# Side-chain changes in a minibinder against a DUF2750 protein

A tryptophan sits on a helix of the target, a DUF2750 domain-containing protein from Eubacteriales, with a tyrosine beside it and charged residues on either side along the helix. This helix and the nearby strands and loops form the site for a 64-residue minibinder.

Target sequence: MTYSEVEEIFCLTGDRKYKYFFNKVAESEQVCGLKNKNGWITITDDKGRIAMPLWPSYEFAKYCKENQWKEAQIDTIDIYEFLEYWLEGMKRDGCRVLVFADTAGGGISVDALELKNELENFLSNNS

Starting binder sequence: MSEEELFRELLRLVLENGVSLVRVEAESEEVREEVERVMEAAKEELRREYGIERVVFIYMPKRR

The binder's second strand lies along the target helix, from target E81 past Y85 and W86 to D93. Its second helix faces target E88, R92 and D93, while its first strand and the preceding loop reach the target loop around N38 and W40.

All structures here are predicted, and the effect of each mutation is inferred from the modelled interface rather than measured. Each trial makes one mutation in the running best, initially the starting design, and is compared with it.

1. R32V replaces an arginine in the binder's second helix that forms a salt bridge with target E88. The variant is predicted to bind more weakly and is set aside. It has no reliable modelled position on the target, so its contacts cannot be read. The missing charge may contribute, but valine is also short and branched close to the backbone, which makes it a poor fit for a helix.

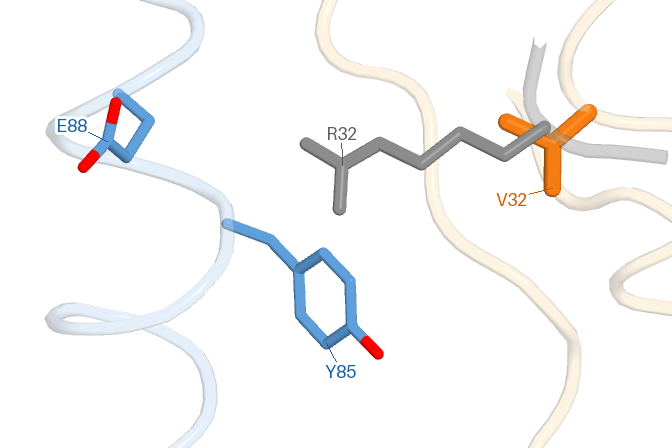
R32V is shown near target Y85 and E88, with the old side chain in gray, the new one in orange and target residues in blue. Only one of the repeated predictions is pictured each time, with dashes for its possible hydrogen bonds; the text goes by what most predictions agree on, which may be fewer bonds.

2. V56N puts an amide on the binder's second strand, where valine rests against target M90, D93 and C95. The result is a large predicted loss, and the arrangement of the complex becomes uncertain. Methionine and cysteine offer a largely nonpolar surface, so asparagine probably gives up hydrogen bonds to water without finding good replacements. Valine stays.

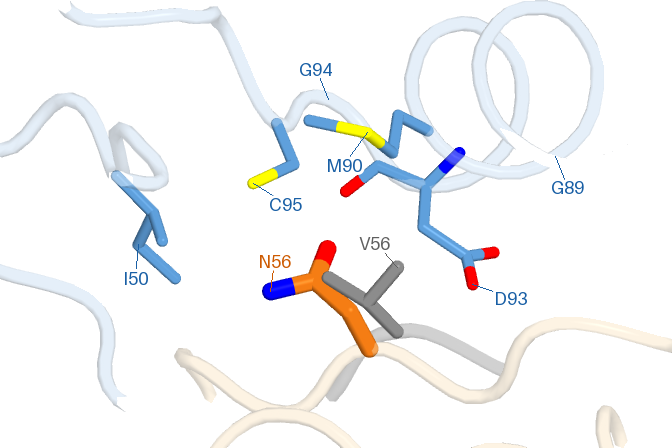
V56N is shown among target residues including I50, M90, D93 and C95.

3. N17E adds a negative charge to the binder's first helix, at a residue that makes a backbone hydrogen bond to target N38. This variant is expected to be a stronger binder and becomes the running best. Glutamate keeps the same bond, so the contacts do not explain the gain. One possibility is that it steadies the helix, a conformation it favors more than asparagine does.

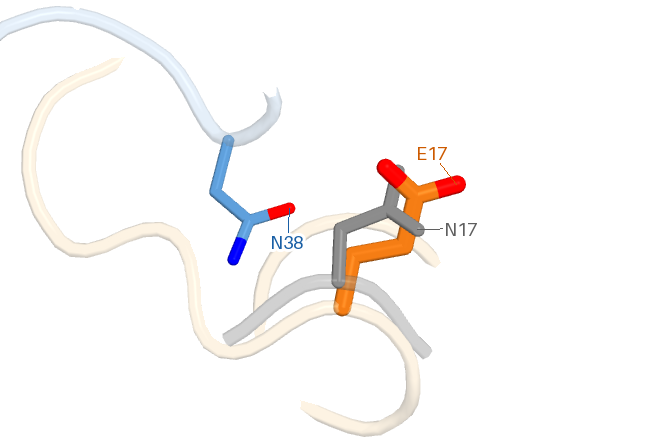
N17E is shown beside target N38.

4. I58L swaps isomers on the binder's second strand, where isoleucine nestles against target W86, G89 and M90. Binding is predicted to be much weaker, and isoleucine is retained. No dependable placement emerges for the variant. Since size and hydrophobicity hardly change, shape is the likely cause: isoleucine branches at the first carbon of its side chain, which suits a strand, while leucine carries its bulk farther out.

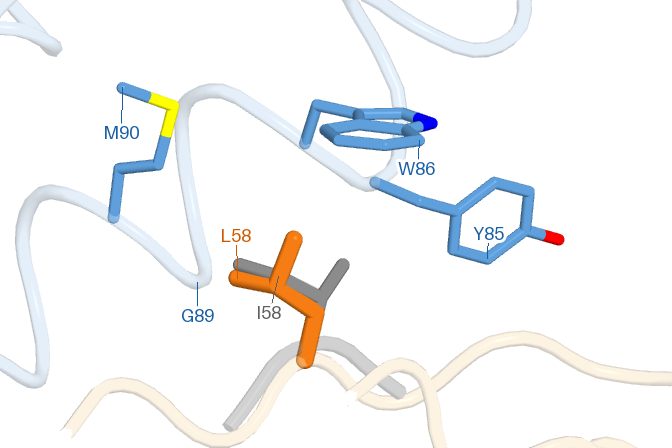
I58L is shown with target Y85, W86, G89 and M90.

5. V19A trims a binder loop residue that leans on target N38. The mutation is predicted to be helpful and is carried forward with N17E. Alanine only grazes N38, but nearby binder L21 gains a contact with target M52. The smaller side chain may let the loop settle so that its neighbor packs better, a reminder to look beyond the mutated position.

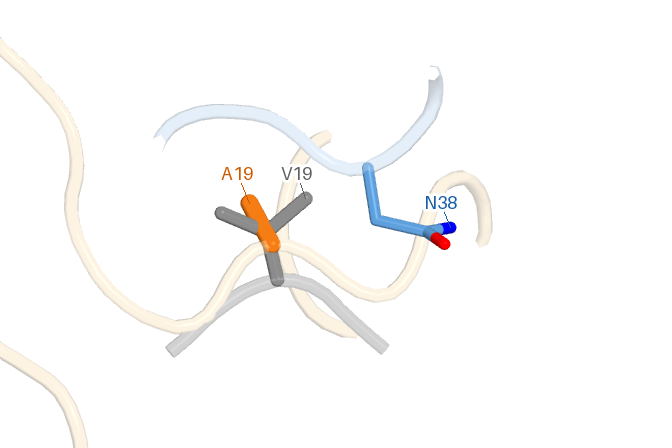
V19A is shown next to target N38.

6. I58V shortens the binder isoleucine that touches target W86, G89 and M90 by one carbon. A predicted loss follows, and the running best stands. Valine still reaches W86 but no longer meets G89 or M90. Elsewhere, binder L13 comes against target N38, and binder E17 trades its backbone bond to N38 for another hydrogen bond. Valine has the same early branching as isoleucine but appears too short to fill this space.

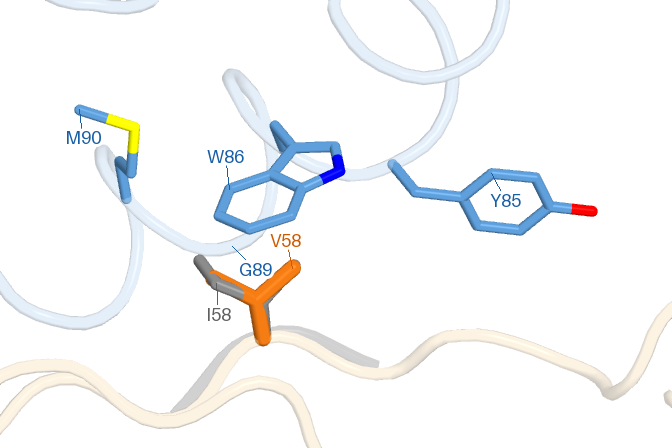
I58V is shown facing target Y85, W86, G89 and M90.

7. F57A removes an aromatic ring from the binder's second strand, at a residue linked to target D93 by a backbone hydrogen bond. The variant is expected to be a far weaker binder and is dropped. Its position on the target is unresolved. Alanine could make the same backbone bond, so the ring probably matters indirectly, perhaps by supporting the binder's fold and holding this strand in place.

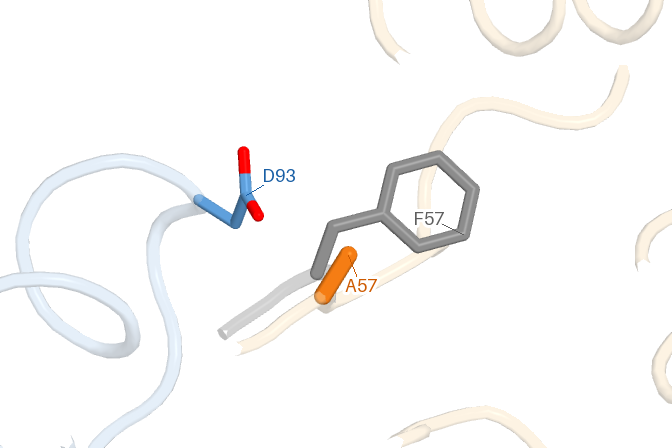
F57A is shown alongside target D93.

8. M60Y introduces a ring farther along that strand, where binder methionine lies against target E81 and Y85. The mutation is predicted to be very harmful and is not kept. Tyrosine touches E81 and forms a hydrogen bond with it, but the Y85 contact disappears. A bulky, rigid ring may fit poorly where a flexible chain could adapt, and a new hydrogen bond need not make up for that.

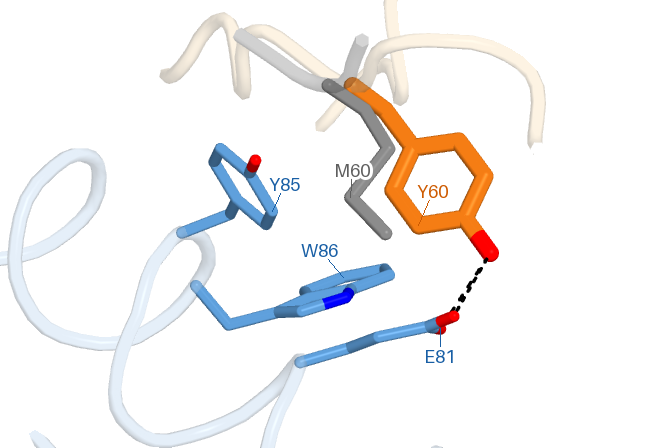
M60Y is shown with target E81, Y85 and W86.

9. V56S places a small hydroxyl group where the binder valine now contacts target I50, M90, D93 and C95. The variant is predicted to bind more weakly, so valine remains. Serine touches D93 and hydrogen-bonds to it, but lets go of I50, M90 and C95. Binder R32 also loses its salt bridge to target E88, and the bond from binder E17 to target N38 rearranges. Together with V56N, this suggests that the position needs nonpolar packing.

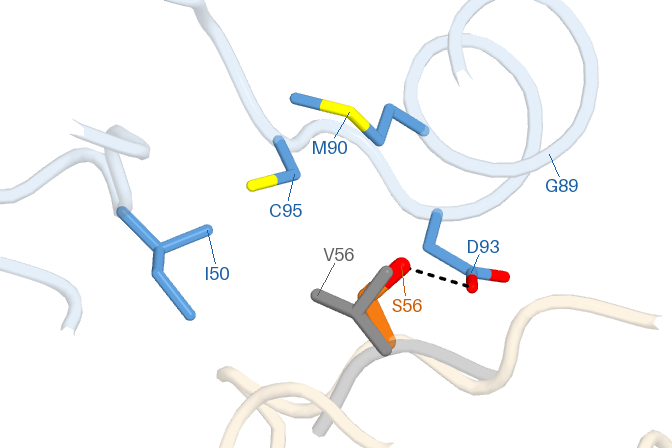
V56S is shown among target I50, G89, M90, D93 and C95.

10. R54V changes a binder loop arginine that hydrogen-bonds to target T44. The predicted loss is large, and the running best is unchanged. The variant cannot be placed on the target with any certainty. Valine has no side-chain group for hydrogen bonding, and its branching restricts the backbone, so either polarity or loop shape could be responsible.

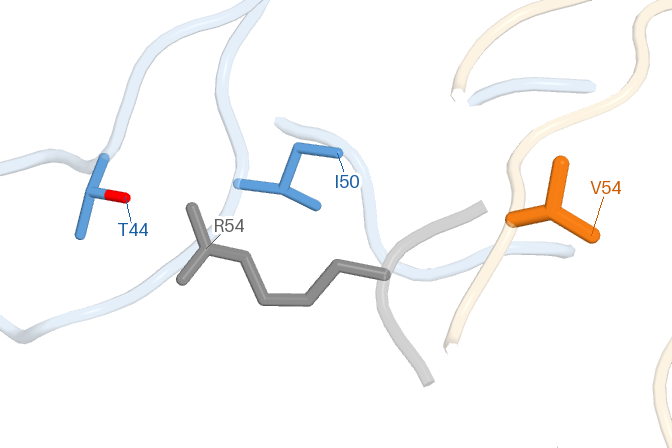
R54V is laid onto the earlier design's pose, near target T44 and I50.

11. Y59F removes the hydroxyl from a tyrosine on the binder's second strand that sits against target Y85. The variant is predicted to bind much more tightly and becomes the running best. Phenylalanine keeps the Y85 contact, and binder M60 now reaches target W86, although the salt bridge from binder R32 to target E88 is lost. The hydroxyl had no evident bonding partner on the target, and removing it may let the strand sit more snugly along the aromatic pair.

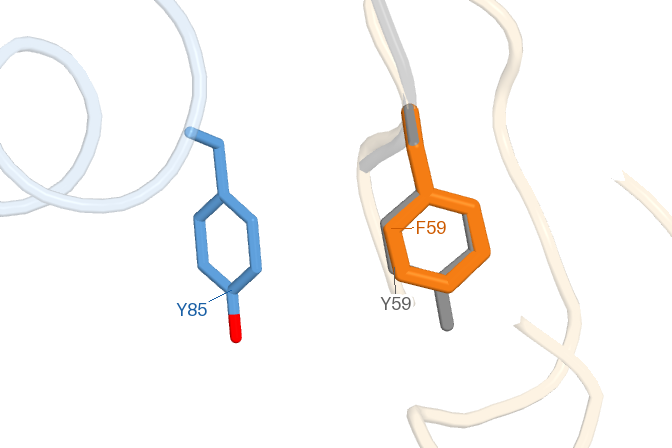
Y59F is shown beside target Y85.

12. E36L makes a residue in the binder's second helix nonpolar, replacing a glutamate that both touches target R92 and forms a salt bridge with it. Predicted binding is about the same, and the mutation is not adopted. Leucine still contacts R92. Binder R32 regains its bridge to target E88 but approaches the like-charged R92, while binder E40 loses its bridge to R92 and binder K43 is no longer near that arginine. These favorable and unfavorable shifts may roughly cancel.

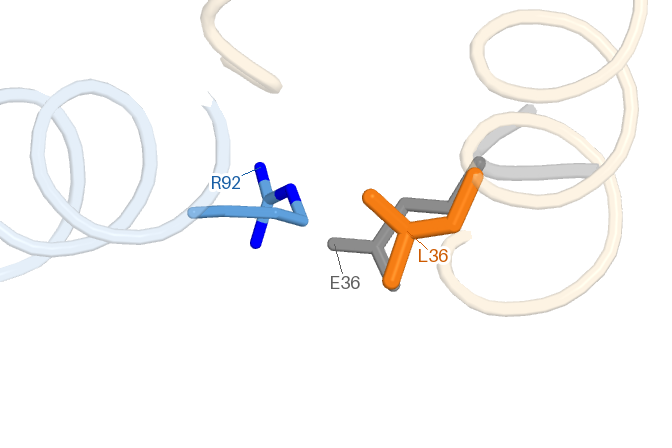
E36L is shown next to target R92.

13. M60W brings the largest side chain to the binder position that now touches target E81, Y85 and W86. This is expected to be a much weaker binder, and methionine stays. The modelled complex is too uncertain to show contacts. The result echoes M60Y and supports the idea that large rings crowd this end of the interface.

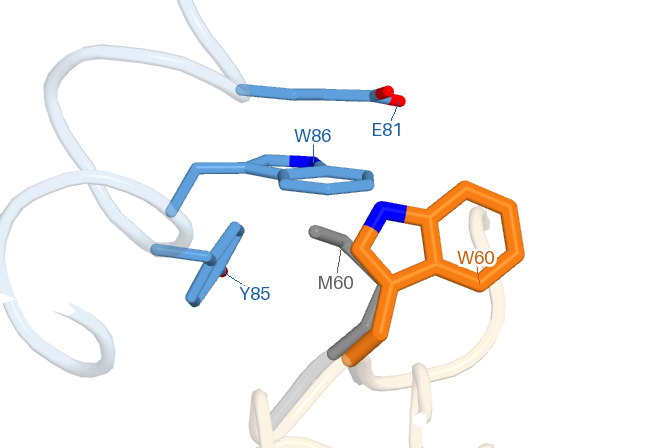
M60W is shown near target E81, Y85 and W86.

14. R23F puts a ring on the binder's first strand, where arginine lies against target W86. The outcome is a large predicted loss, so the variant is discarded. Phenylalanine touches both W40 and W86 of the target, but binder L21 loses target M52 and W86, and binder V56 loses target I50. The ring seems to make its own contacts at the expense of the surrounding packing, perhaps by wedging the surfaces apart.

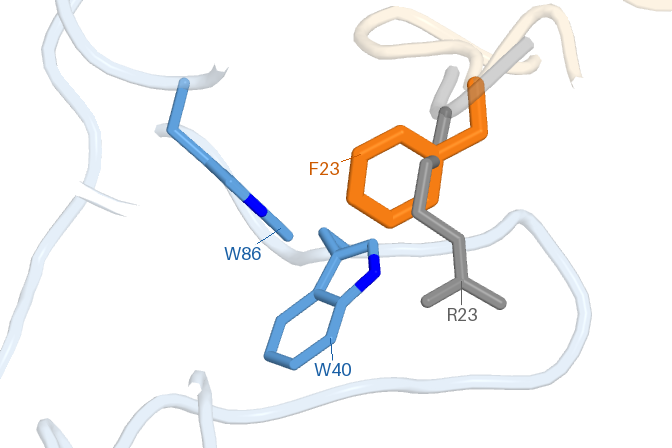
R23F is shown with target W40 and W86.

15. E53D shortens an acidic binder loop residue that has no consistent contact with the target. The mutation is predicted to be harmless, but it brings no advantage and is left out. Aspartate likewise finds no lasting partner. Keeping the same charge at a position outside the interface probably leaves the target facing much the same surface.

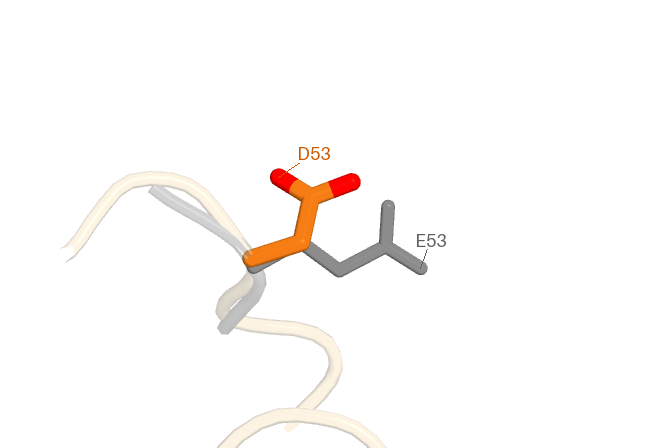
E53D is shown with no target residue close enough to be drawn.

16. M60N substitutes a smaller, polar side chain for the binder methionine that contacts target E81, Y85 and W86. Predicted affinity is essentially unchanged, and the running best keeps methionine. Asparagine merely brushes those residues. Close packing here therefore seems dispensable, which suggests that tyrosine and tryptophan suffer mainly from their bulk.

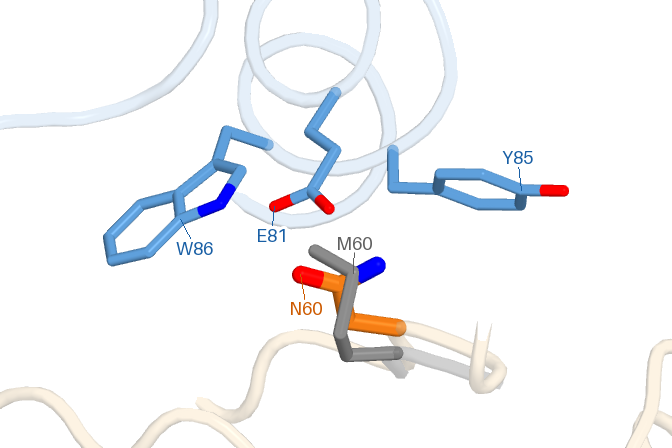
M60N is shown alongside target E81, Y85 and W86.

17. P61K exchanges a proline on the binder's second strand, which rests on target Y85, for a long, charged side chain. The variant is predicted to bind more weakly, and proline is retained. Lysine still touches Y85, and binder K43 is no longer close to the like-charged target R92, so the contacts offer no clear explanation. Proline's rigidity may help hold this end of the strand against the tyrosine.

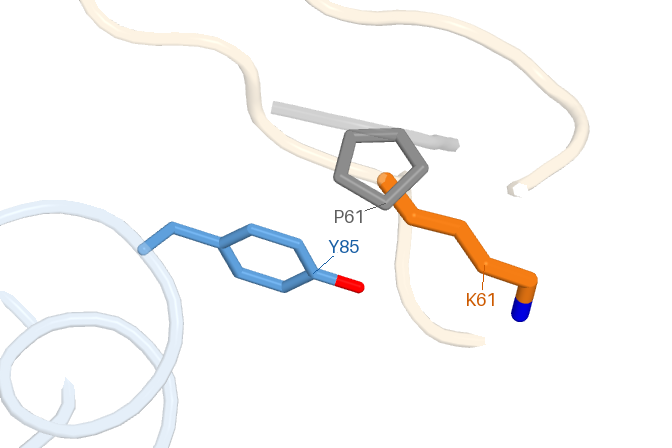
P61K is shown beside target Y85.

18. R23V replaces the binder arginine that lies against target W86 with a compact, nonpolar residue. This brings a predicted gain, and the mutation joins the running best. Valine keeps the W86 contact without the losses nearby that accompany phenylalanine. It probably suits the position because it favors a strand and meets the tryptophan with neither a charge nor a bulky ring.

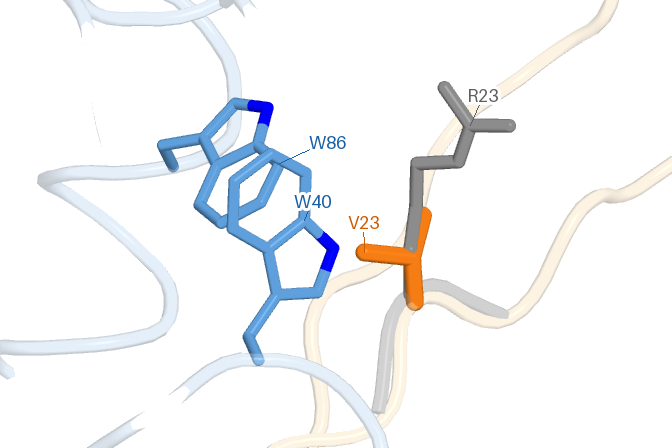
R23V is shown near target W40 and W86.

19. R54N shortens and neutralizes the binder loop arginine, which now hydrogen-bonds to the backbone of target G48 and touches target I50. The variant is expected to bind about equally well, so arginine stays. Asparagine preserves both interactions. Set beside R54V, this suggests that length and positive charge are optional, provided the residue can donate a hydrogen bond and follow the loop's shape.

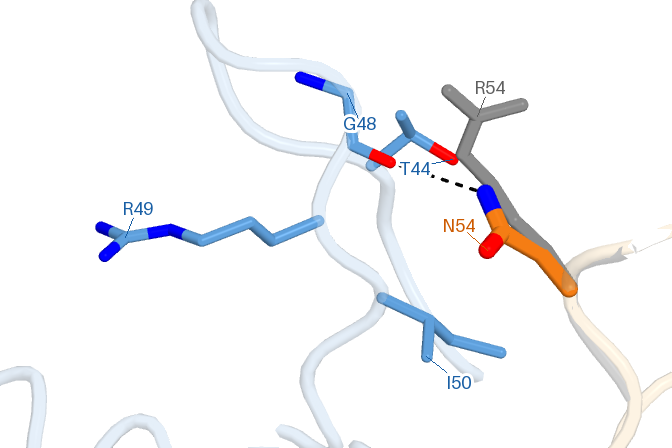
R54N is shown with target T44, G48, R49 and I50.

The best design of the series carries N17E, V19A, R23V and Y59F. It is predicted to bind much more tightly than the starting design, and its interface is modelled with confidence.

Final binder sequence: MSEEELFRELLRLVLEEGASLVVVEAESEEVREEVERVMEAAKEELRREYGIERVVFIFMPKRR

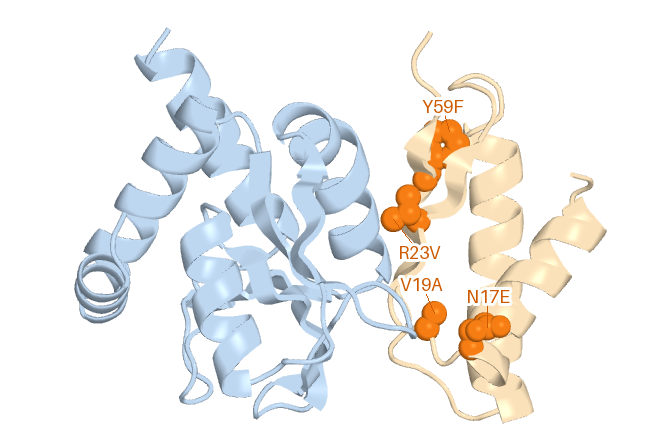
The whole final complex is shown with the target in pale blue, the binder in pale orange and the side chains that differ from the start as orange spheres.

Against this target, the predictions favor a binder strand with closely fitted nonpolar side chains running along the target helix. Binder position 56 prefers valine against target M90 and C95, and position 58 prefers isoleucine against target W86, G89 and M90. Target Y85 is best met by phenylalanine at binder position 59, the largest single predicted gain, and by proline at 61. Binder F57 is worth keeping, although its link to target D93 is a backbone bond.

Around that strand, the predictions favor compact side chains on the binder: valine at 23 against target W86, and alanine at 19, with L21 between them reaching target W40 and M52. Glutamate is preferred to asparagine at binder position 17, and arginine to valine at 32. Position 54 accepts either arginine or asparagine as a hydrogen-bond donor to the backbone of target G48. The salt bridges to target E88 and R92 appear more negotiable than the nonpolar packing.

The binder changes predicted to be harmful, and so best avoided, are polar residues at 56, even close relatives of isoleucine at 58, aromatic rings at 23 or 60, valine at 32 or 54, alanine at 57 and lysine at 61. Although the site is rich in aromatic residues, the predictions favor side chains that match its shape over those that simply add bulk.